Designing a minibinder against bacteriophage Gp15 protein

The target is bacteriophage Gp15 protein from Acidaminococcaceae: MVDAKKIEFEFKKYMDIYKADPELGHLMQQMTFQELFNEKFMKENSKFASMDDMLFKSDFGLTNPLEIEKVNQDKWNAFIAKNTECENWHQFGKLAMIEWMKTVIDLWAQLKEKRAKDAKNAKKAEKKAQKEKE

Starting binder: SEIAKEIVKMIKNLPNSPDIAASLYFIIFMAREELEDGKNPEMFKELIKALKKFARKVSDLLDSGESSDEEISKLVEELLKEVEEIIEKYE

Here is the predicted structure of the unmutated complex.
Amino acid sequence: MVDAKKIEFEFKKYMDIYKADPELGHLMQQMTFQELFNEKFMKENSKFASMDDMLFKSDFGLTNPLEIEKVNQDKWNAFIAKNTECENWHQFGKLAMIEWMKTVIDLWAQLKEKRAKDAKNAKKAEKKAQKEKE
Amino acid sequence: SEIAKEIVKMIKNLPNSPDIAASLYFIIFMAREELEDGKNPEMFKELIKALKKFARKVSDLLDSGESSDEEISKLVEELLKEVEEIIEKYE
Repeated sequence: MVDAKKIEFEFKKYMDIYKADPELGHLMQQMTFQELFNEKFMKENSKFASMDDMLFKSDFGLTNPLEIEKVNQDKWNAFIAKNTECENWHQFGKLAMIEWMKTVIDLWAQLKEKRAKDAKNAKKAEKKAQKEKE
Repeated sequence: SEIAKEIVKMIKNLPNSPDIAASLYFIIFMAREELEDGKNPEMFKELIKALKKFARKVSDLLDSGESSDEEISKLVEELLKEVEEIIEKYE
């Protein structure tokens, strides 16, 4: 069973990081359901191979997670509790968001480091070119 | 509130989203977290209701198989007006 207090703590932690950095906020809006409920996450945190697998086996005729709002929430939450370590859909989604935010923050840190390195290399190349003209 | 302002920003940006459904899911998710915090529960209850109504309209439009950027933008403008009215009511 998942630790609900740990999930709440980690979600707030990462959400605060996103709120403090406008570039991360922008990246948050580029999210797709395929990235959020990716195959690795689904295999690690549910009995299903993918989000499509989960929706198919639920037998509610759903094609994407937004459509979950259309079905009986008690029945959907029971399905989630049976097939995941989470108590309900909201908790499962929060767990997915925590993992996605970790991934994006990590990638953003790597991108910033690469930009700084590229800027340094470009400045070094410019300085070398200037000296060769002298 | 800070979160209500952020929700408005996200709604304004919905037409530019590569996955409007996922963006809506996230916006509703944020509103639910603020509702659970209890600072302004009646405002966030109304915001969630408006967002879910919009989500159903978007889902129905996409299911029809013939959605247009113009129809989506119109729905977003209607949502934004409703959300701003809700926020003004409680602030």

All structures and binding effects described here are predicted by computer rather than measured in a laboratory.

1. R32Q changes an arginine in the binder's second helix that pairs with target E69 and rests against H90. Swapping it in is predicted to leave binding about equal to that of the reference, the best design so far and at this point the starting binder. The glutamine hydrogen-bonds to target H90, perhaps offsetting the lost salt bridge. The mutation is not kept.

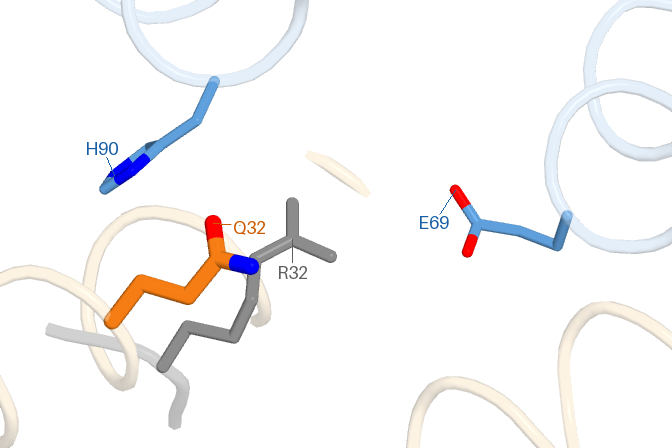
R32Q beside target E69 and H90, with the old side chain gray, the new one orange and target residues blue. In every panel, a dashed line is a polar contact in that particular model; some don't hold up in repeat predictions, and the text doesn't count them.

2. E33H replaces a second-helix glutamate that touches target F11 and bonds with H90 and K94, but lies near the like-charged E8. Relative to the reference, predicted binding persists essentially unchanged, and the reference stays. Histidine leans on target F11, K12 and M15, apparently balancing lost polar bonds with new packing and less repulsion.

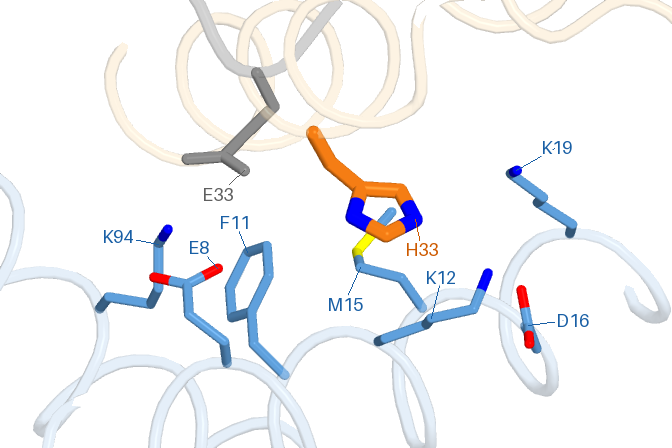
E33H with target E8, F11, K12, M15 and K94.

3. S17D alters a binder loop serine that only grazes target Q29. For this variant, the computed strength of binding shrinks, so it is dropped. The aspartate finds no lasting partner, and the binder shifts, losing nearby contacts with target Q29, Q30 and F33. The charge may unsettle the loop.

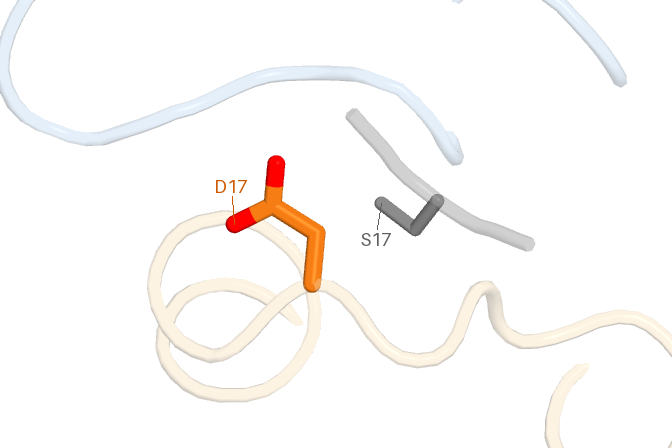
S17D, with the old binder laid onto the new pose and no target residue close enough to draw.

4. A21D changes a second-helix alanine lying against target F33 and L66. Swapping it in is expected to make a stronger binder, and this variant becomes the reference. The aspartate stays against target L66 and adds a hydrogen bond to N64, which likely explains the gain.

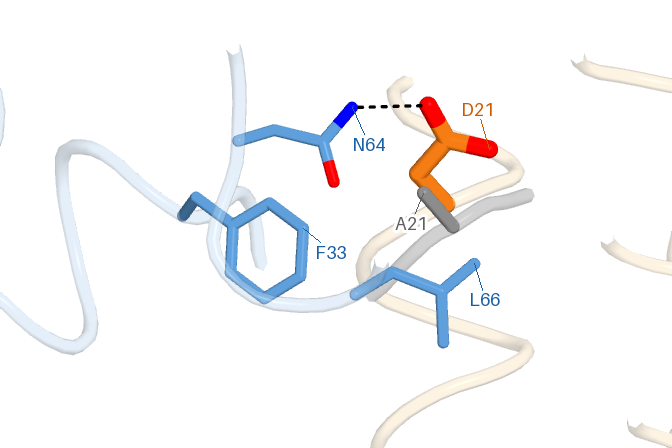
A21D with target F33, N64 and L66.

5. D21E/E33F/S59E changes the binder's partner for target N64, its glutamate beside H90 and K94, and a third-helix serine now without steady contact. Predicted binding deteriorates sharply, and the variant is discarded. Binder E21 still bonds to N64, but the phenylalanine trades polar bonds for packing on target F11, K12 and M15. Binder E59 pairs with target K70 while approaching the like-charged E67. No single mutation can be blamed.

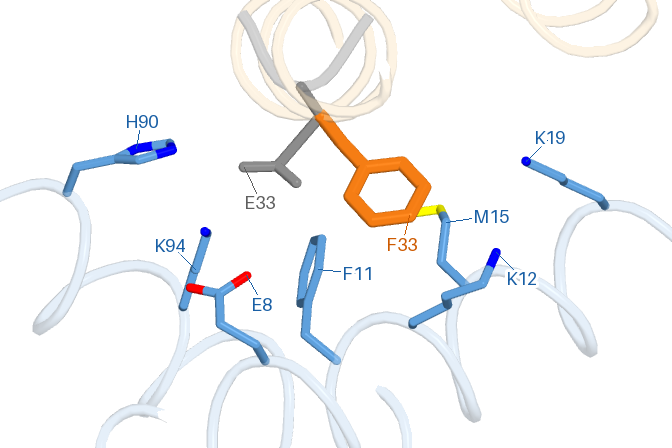
E33F with target E8, F11, K12, M15, H90 and K94.

6. E33Q changes only the binder glutamate that bonds with target H90 and K94 near E8. The modelled strength of binding grows, and the mutation joins A21D in the reference. Glutamine hydrogen-bonds to target E8, H90 and K94. Its neutral amide both donates and accepts hydrogen bonds, so it probably turns a repulsive neighbor into a partner while keeping the others.

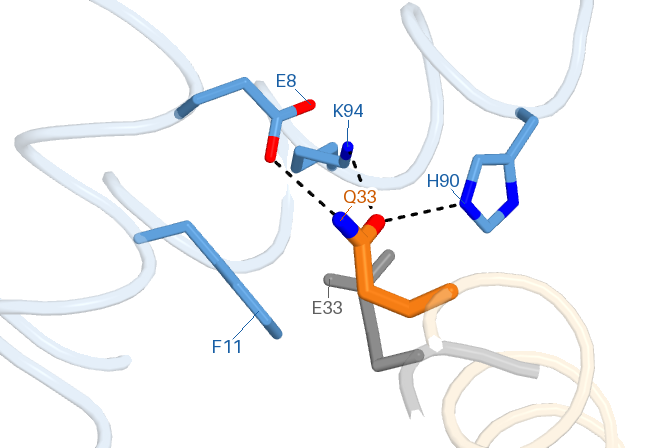
E33Q with target E8, F11, H90 and K94.

7. S17A/F29R/K52R alters the loop serine near target Q29, a second-helix phenylalanine nestled among target F11, H90, G93, K94 and M97, and a third-helix lysine against E69. These swaps are predicted to leave a much weaker binder and are not kept. Binder A17 still only brushes Q29, and both arginines pair with target E69. Of the phenylalanine's contacts only M97 remains, a plausible cause, though not an isolated one.

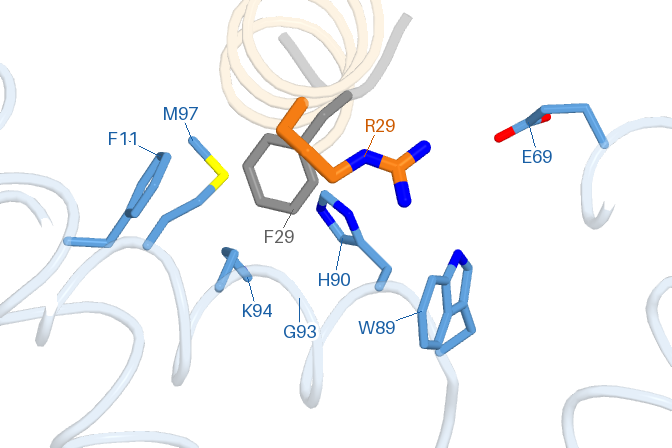
F29R with target F11, E69, H90, G93, K94 and M97.

8. Y25G/F29V/Q33F changes one face of the second helix: the tyrosine against target F33, L36, F37, W89 and M97, the phenylalanine beside F11, and the glutamine bonding to E8, H90 and K94. Computed binding deteriorates severely, and the reference stands. The binder cannot be placed reliably, so new contacts are unknown. Removing both original rings probably strips away much of the hydrophobic interface.

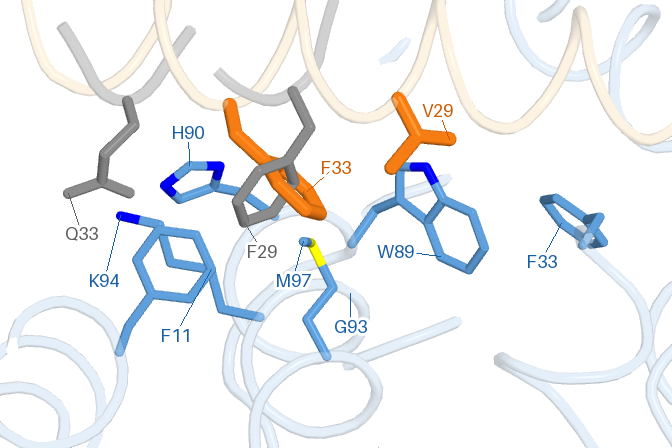
Q33F and F29V with target F11, W89, H90, K94 and M97.

9. S23N/I28L/R32D changes three second-helix residues: a serine grazing target Q29, an isoleucine grazing L66 and E69, and the arginine paired with E69. The predicted strength of binding shrinks, and none is kept. Binder N23 hydrogen-bonds to Q29, but L28 has no steady contact and D32 hardly reaches target H90. The lost salt bridge may outweigh the new bonds.

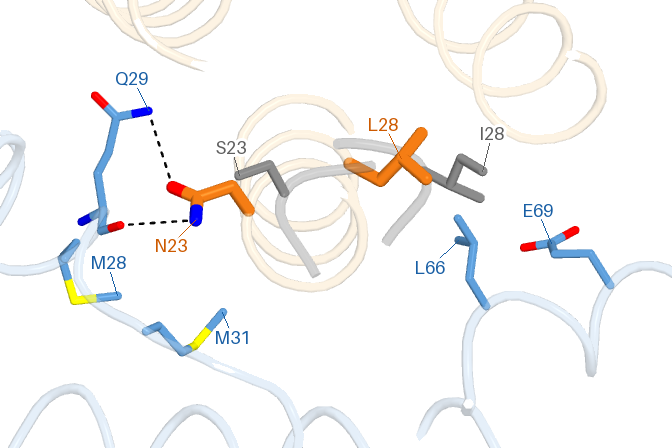
S23N and I28L with target M28, Q29, M31, L66 and E69.

10. P15V/A22V/Y25W alters a first-helix proline with no steady contact, a second-helix alanine against target M31, T32 and F33, and the tyrosine between target F33 and W89. Swapping these in is expected to leave an equally good binder, so the reference stays. Binder V15 remains uninvolved, V22 keeps the alanine's partners, and W25 gains target M31 and G93 but loses W89. Modest hydrophobic enlargement seems tolerated, although opposing effects could cancel.

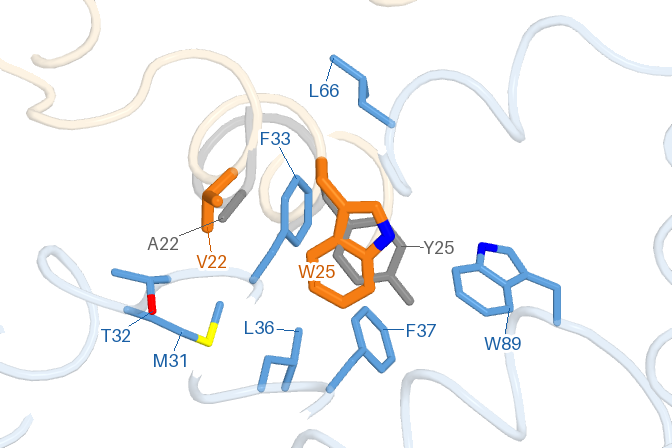
Y25W and A22V with target M31, T32, F33, L36, F37 and W89.

11. A22S adds a hydroxyl to the alanine facing target M31, T32 and F33. Relative to the reference, predicted binding deteriorates, and alanine is retained. Serine hydrogen-bonds to the backbone of target F33, but loses M31, and binder D19 gives up its own bond to that backbone. The hydroxyl may simply displace an existing bond while making a snug site more polar.

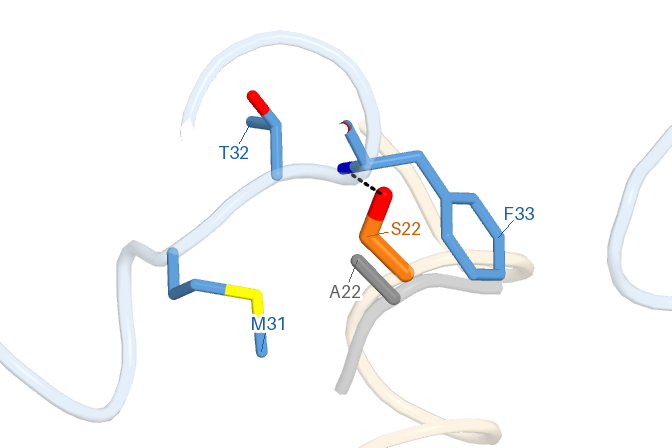
A22S with target M31, T32 and F33.

12. Q33Y replaces the glutamine that bonds to target E8, H90 and K94. The computed strength of binding shrinks, so glutamine stays. Tyrosine lies against target F11 and M15, leaving those hydrogen bonds unmade, as histidine and phenylalanine did. Ring packing could match the original glutamate in the histidine variant, but here it apparently falls short of glutamine's network.

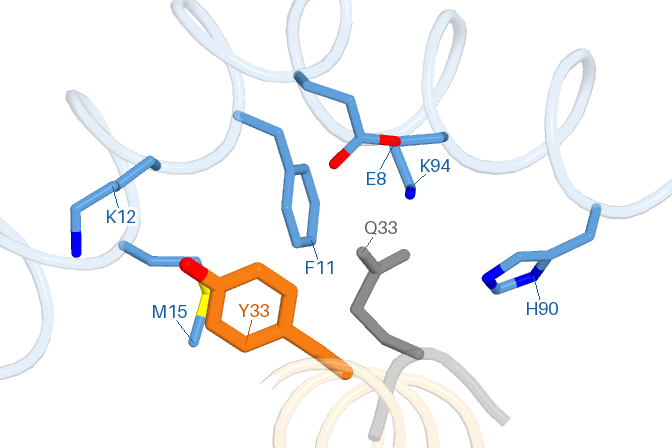
Q33Y with target E8, F11, M15, H90 and K94.

13. I11V/A22E/K81E changes the alanine against target M31, T32 and F33, plus first- and fourth-helix residues with no steady contact. These swaps are predicted to leave a far weaker binder and are set aside. Binder V11 and E81 remain uninvolved, while E22 loses target M31 and reaches Q34 as the binder shifts. A long, charged side chain probably fits poorly there, though the other mutations could affect the fold.

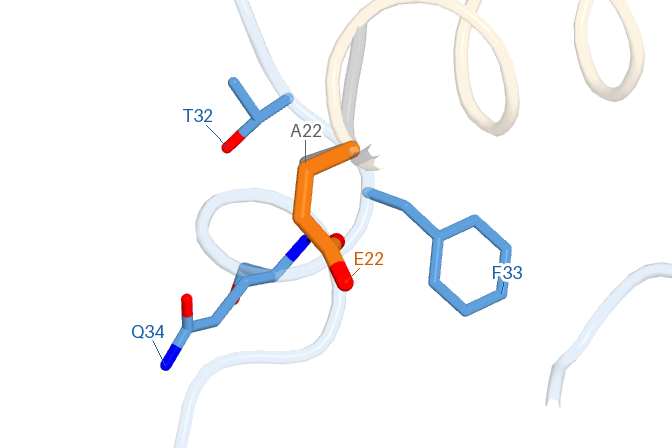
A22E with target T32, F33 and Q34, the old binder laid onto the new pose.

14. R32N replaces the arginine paired with target E69. Modelled binding deteriorates, and arginine stays. Asparagine loses the salt bridge and only skims target H90, like aspartate before it. Glutamine, tolerated in an earlier reference, did bond to H90, suggesting that this position needs enough length to reach a partner.

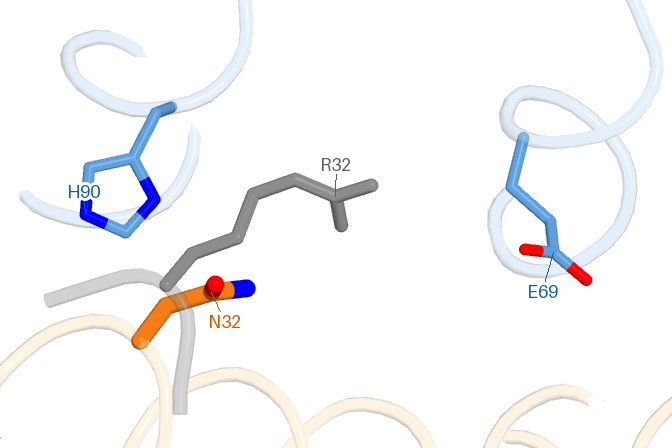
R32N with target E69 and H90.

15. F29M replaces the ring set among target F11, H90, G93, K94 and M97. For this variant, the expected strength of binding shrinks, and it is dropped. Methionine keeps all these neighbors except H90, while binder Y25 loses target W89. A flexible chain likely fills the site less well than a broad, rigid ring.

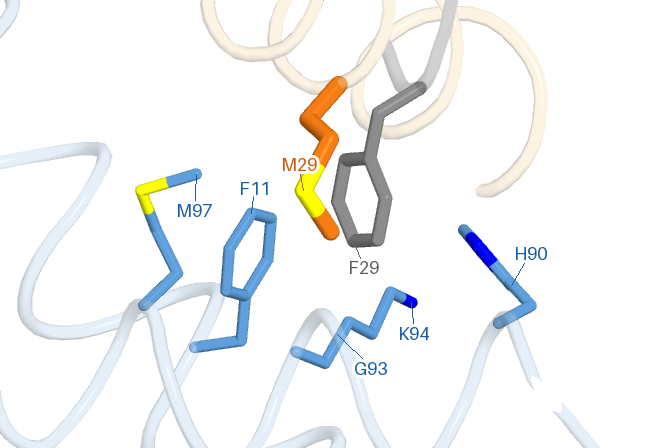
F29M with target F11, H90, G93, K94 and M97.

16. D19N/L24V/D63R changes a loop aspartate touching target T32 and the F33 backbone, a second-helix leucine against L66, and a third-helix aspartate now without steady contact. Swapping these in is predicted to make a stronger binder, and all three enter the reference. Binder N19 keeps T32 and bonds to the target Q30 backbone, while V24 keeps L66. Binder R63 pairs with target E67 and bonds to the G61 backbone, despite the nearby positive K70. These new links may help, but no mutation is tested alone.

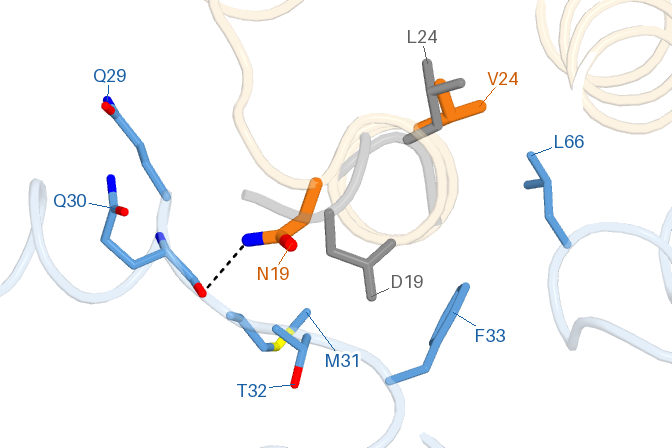
D19N and L24V with target Q30, T32, F33 and L66.

17. N13G removes a first-helix side chain that now only brushes target Q29. Predicted binding persists at about the same level, and the reference is retained. Glycine makes no steady contact, suggesting that the asparagine contributes little at this edge.

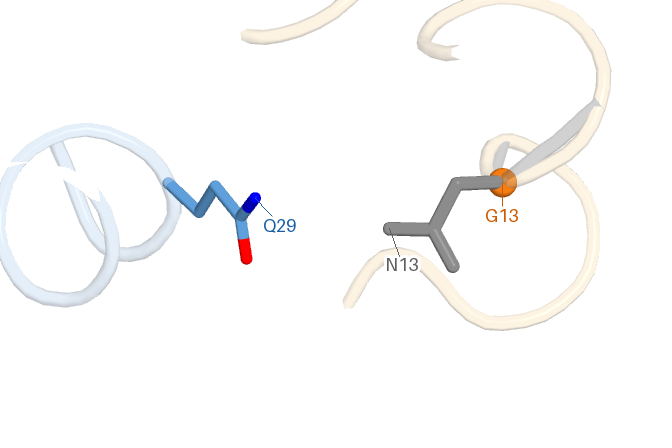
N13G with target Q29.

18. S59M lengthens the third-helix serine, which now rests on target L66 and E67. The computed strength of binding holds roughly steady, and serine stays. Methionine also reaches target N64, but binder D21 loses its packing against N64 and L66, so one contact may merely replace another.

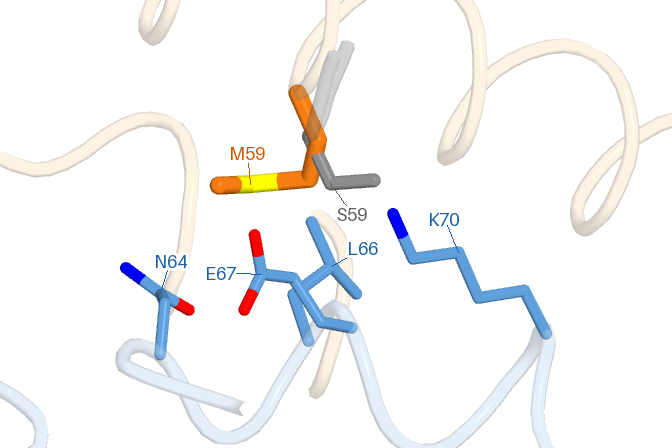
S59M with target N64, L66, E67 and K70.

19. P18Q/A22F/S59D alters a loop proline grazing target Q29, the alanine against M31, T32 and F33, and the serine on L66 and E67. These swaps are expected to leave a much weaker binder and are not kept. Binder Q18 touches target Q30, F22 extends to L36, and D59 sits near the like-charged E67, while D21 loses its bond to N64. Crowding and repulsion are both plausible, but cannot be separated.

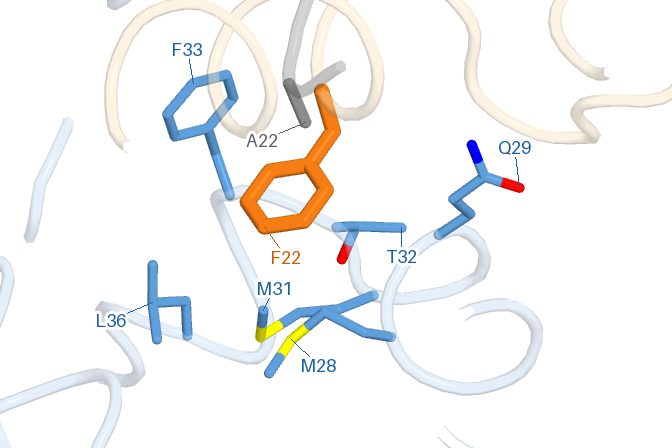
A22F with target M31, T32, F33 and L36.

The best design is variant 16, carrying D19N/D21's parent mutation A21D/L24V/E33Q/D63R. It is predicted to bind far better than the starting binder, with a confidently modelled interface.

Final binder: SEIAKEIVKMIKNLPNSPNIDASVYFIIFMARQELEDGKNPEMFKELIKALKKFARKVSDLLRSGESSDEEISKLVEELLKEVEEIIEKYE

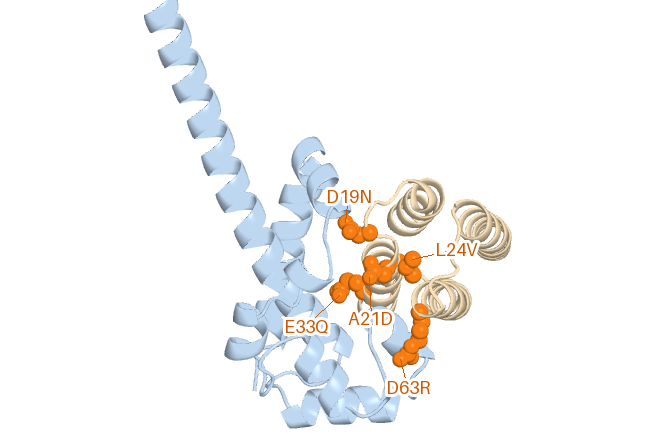
The whole final complex, with the target pale blue, the binder pale orange and side chains that differ from the start as orange spheres.

The predictions favor a binder whose second helix carries a hydrophobic center. Position 25 suits a large aromatic side chain against target F33, L36 and M97, and position 29 suits phenylalanine among target F11, H90, K94 and M97. Position 22 favors a small nonpolar residue against target M31, T32 and F33.

Around that center, they favor well-matched polar groups: aspartate at binder position 21 for target N64, a long side chain at 32 to reach target E69 or H90, and glutamine at 33 for target E8, H90 and K94. Binder N19, V24 and R63 are supported only as a set.

The predictions argue against losing the ring at binder position 29, or placing serine at 22, a short side chain at 32, tyrosine at 33 or aspartate at 17. Bulky or charged residues at 22, and acids at 59 beside target E67, also look unfavorable, though that evidence comes only from combined mutations.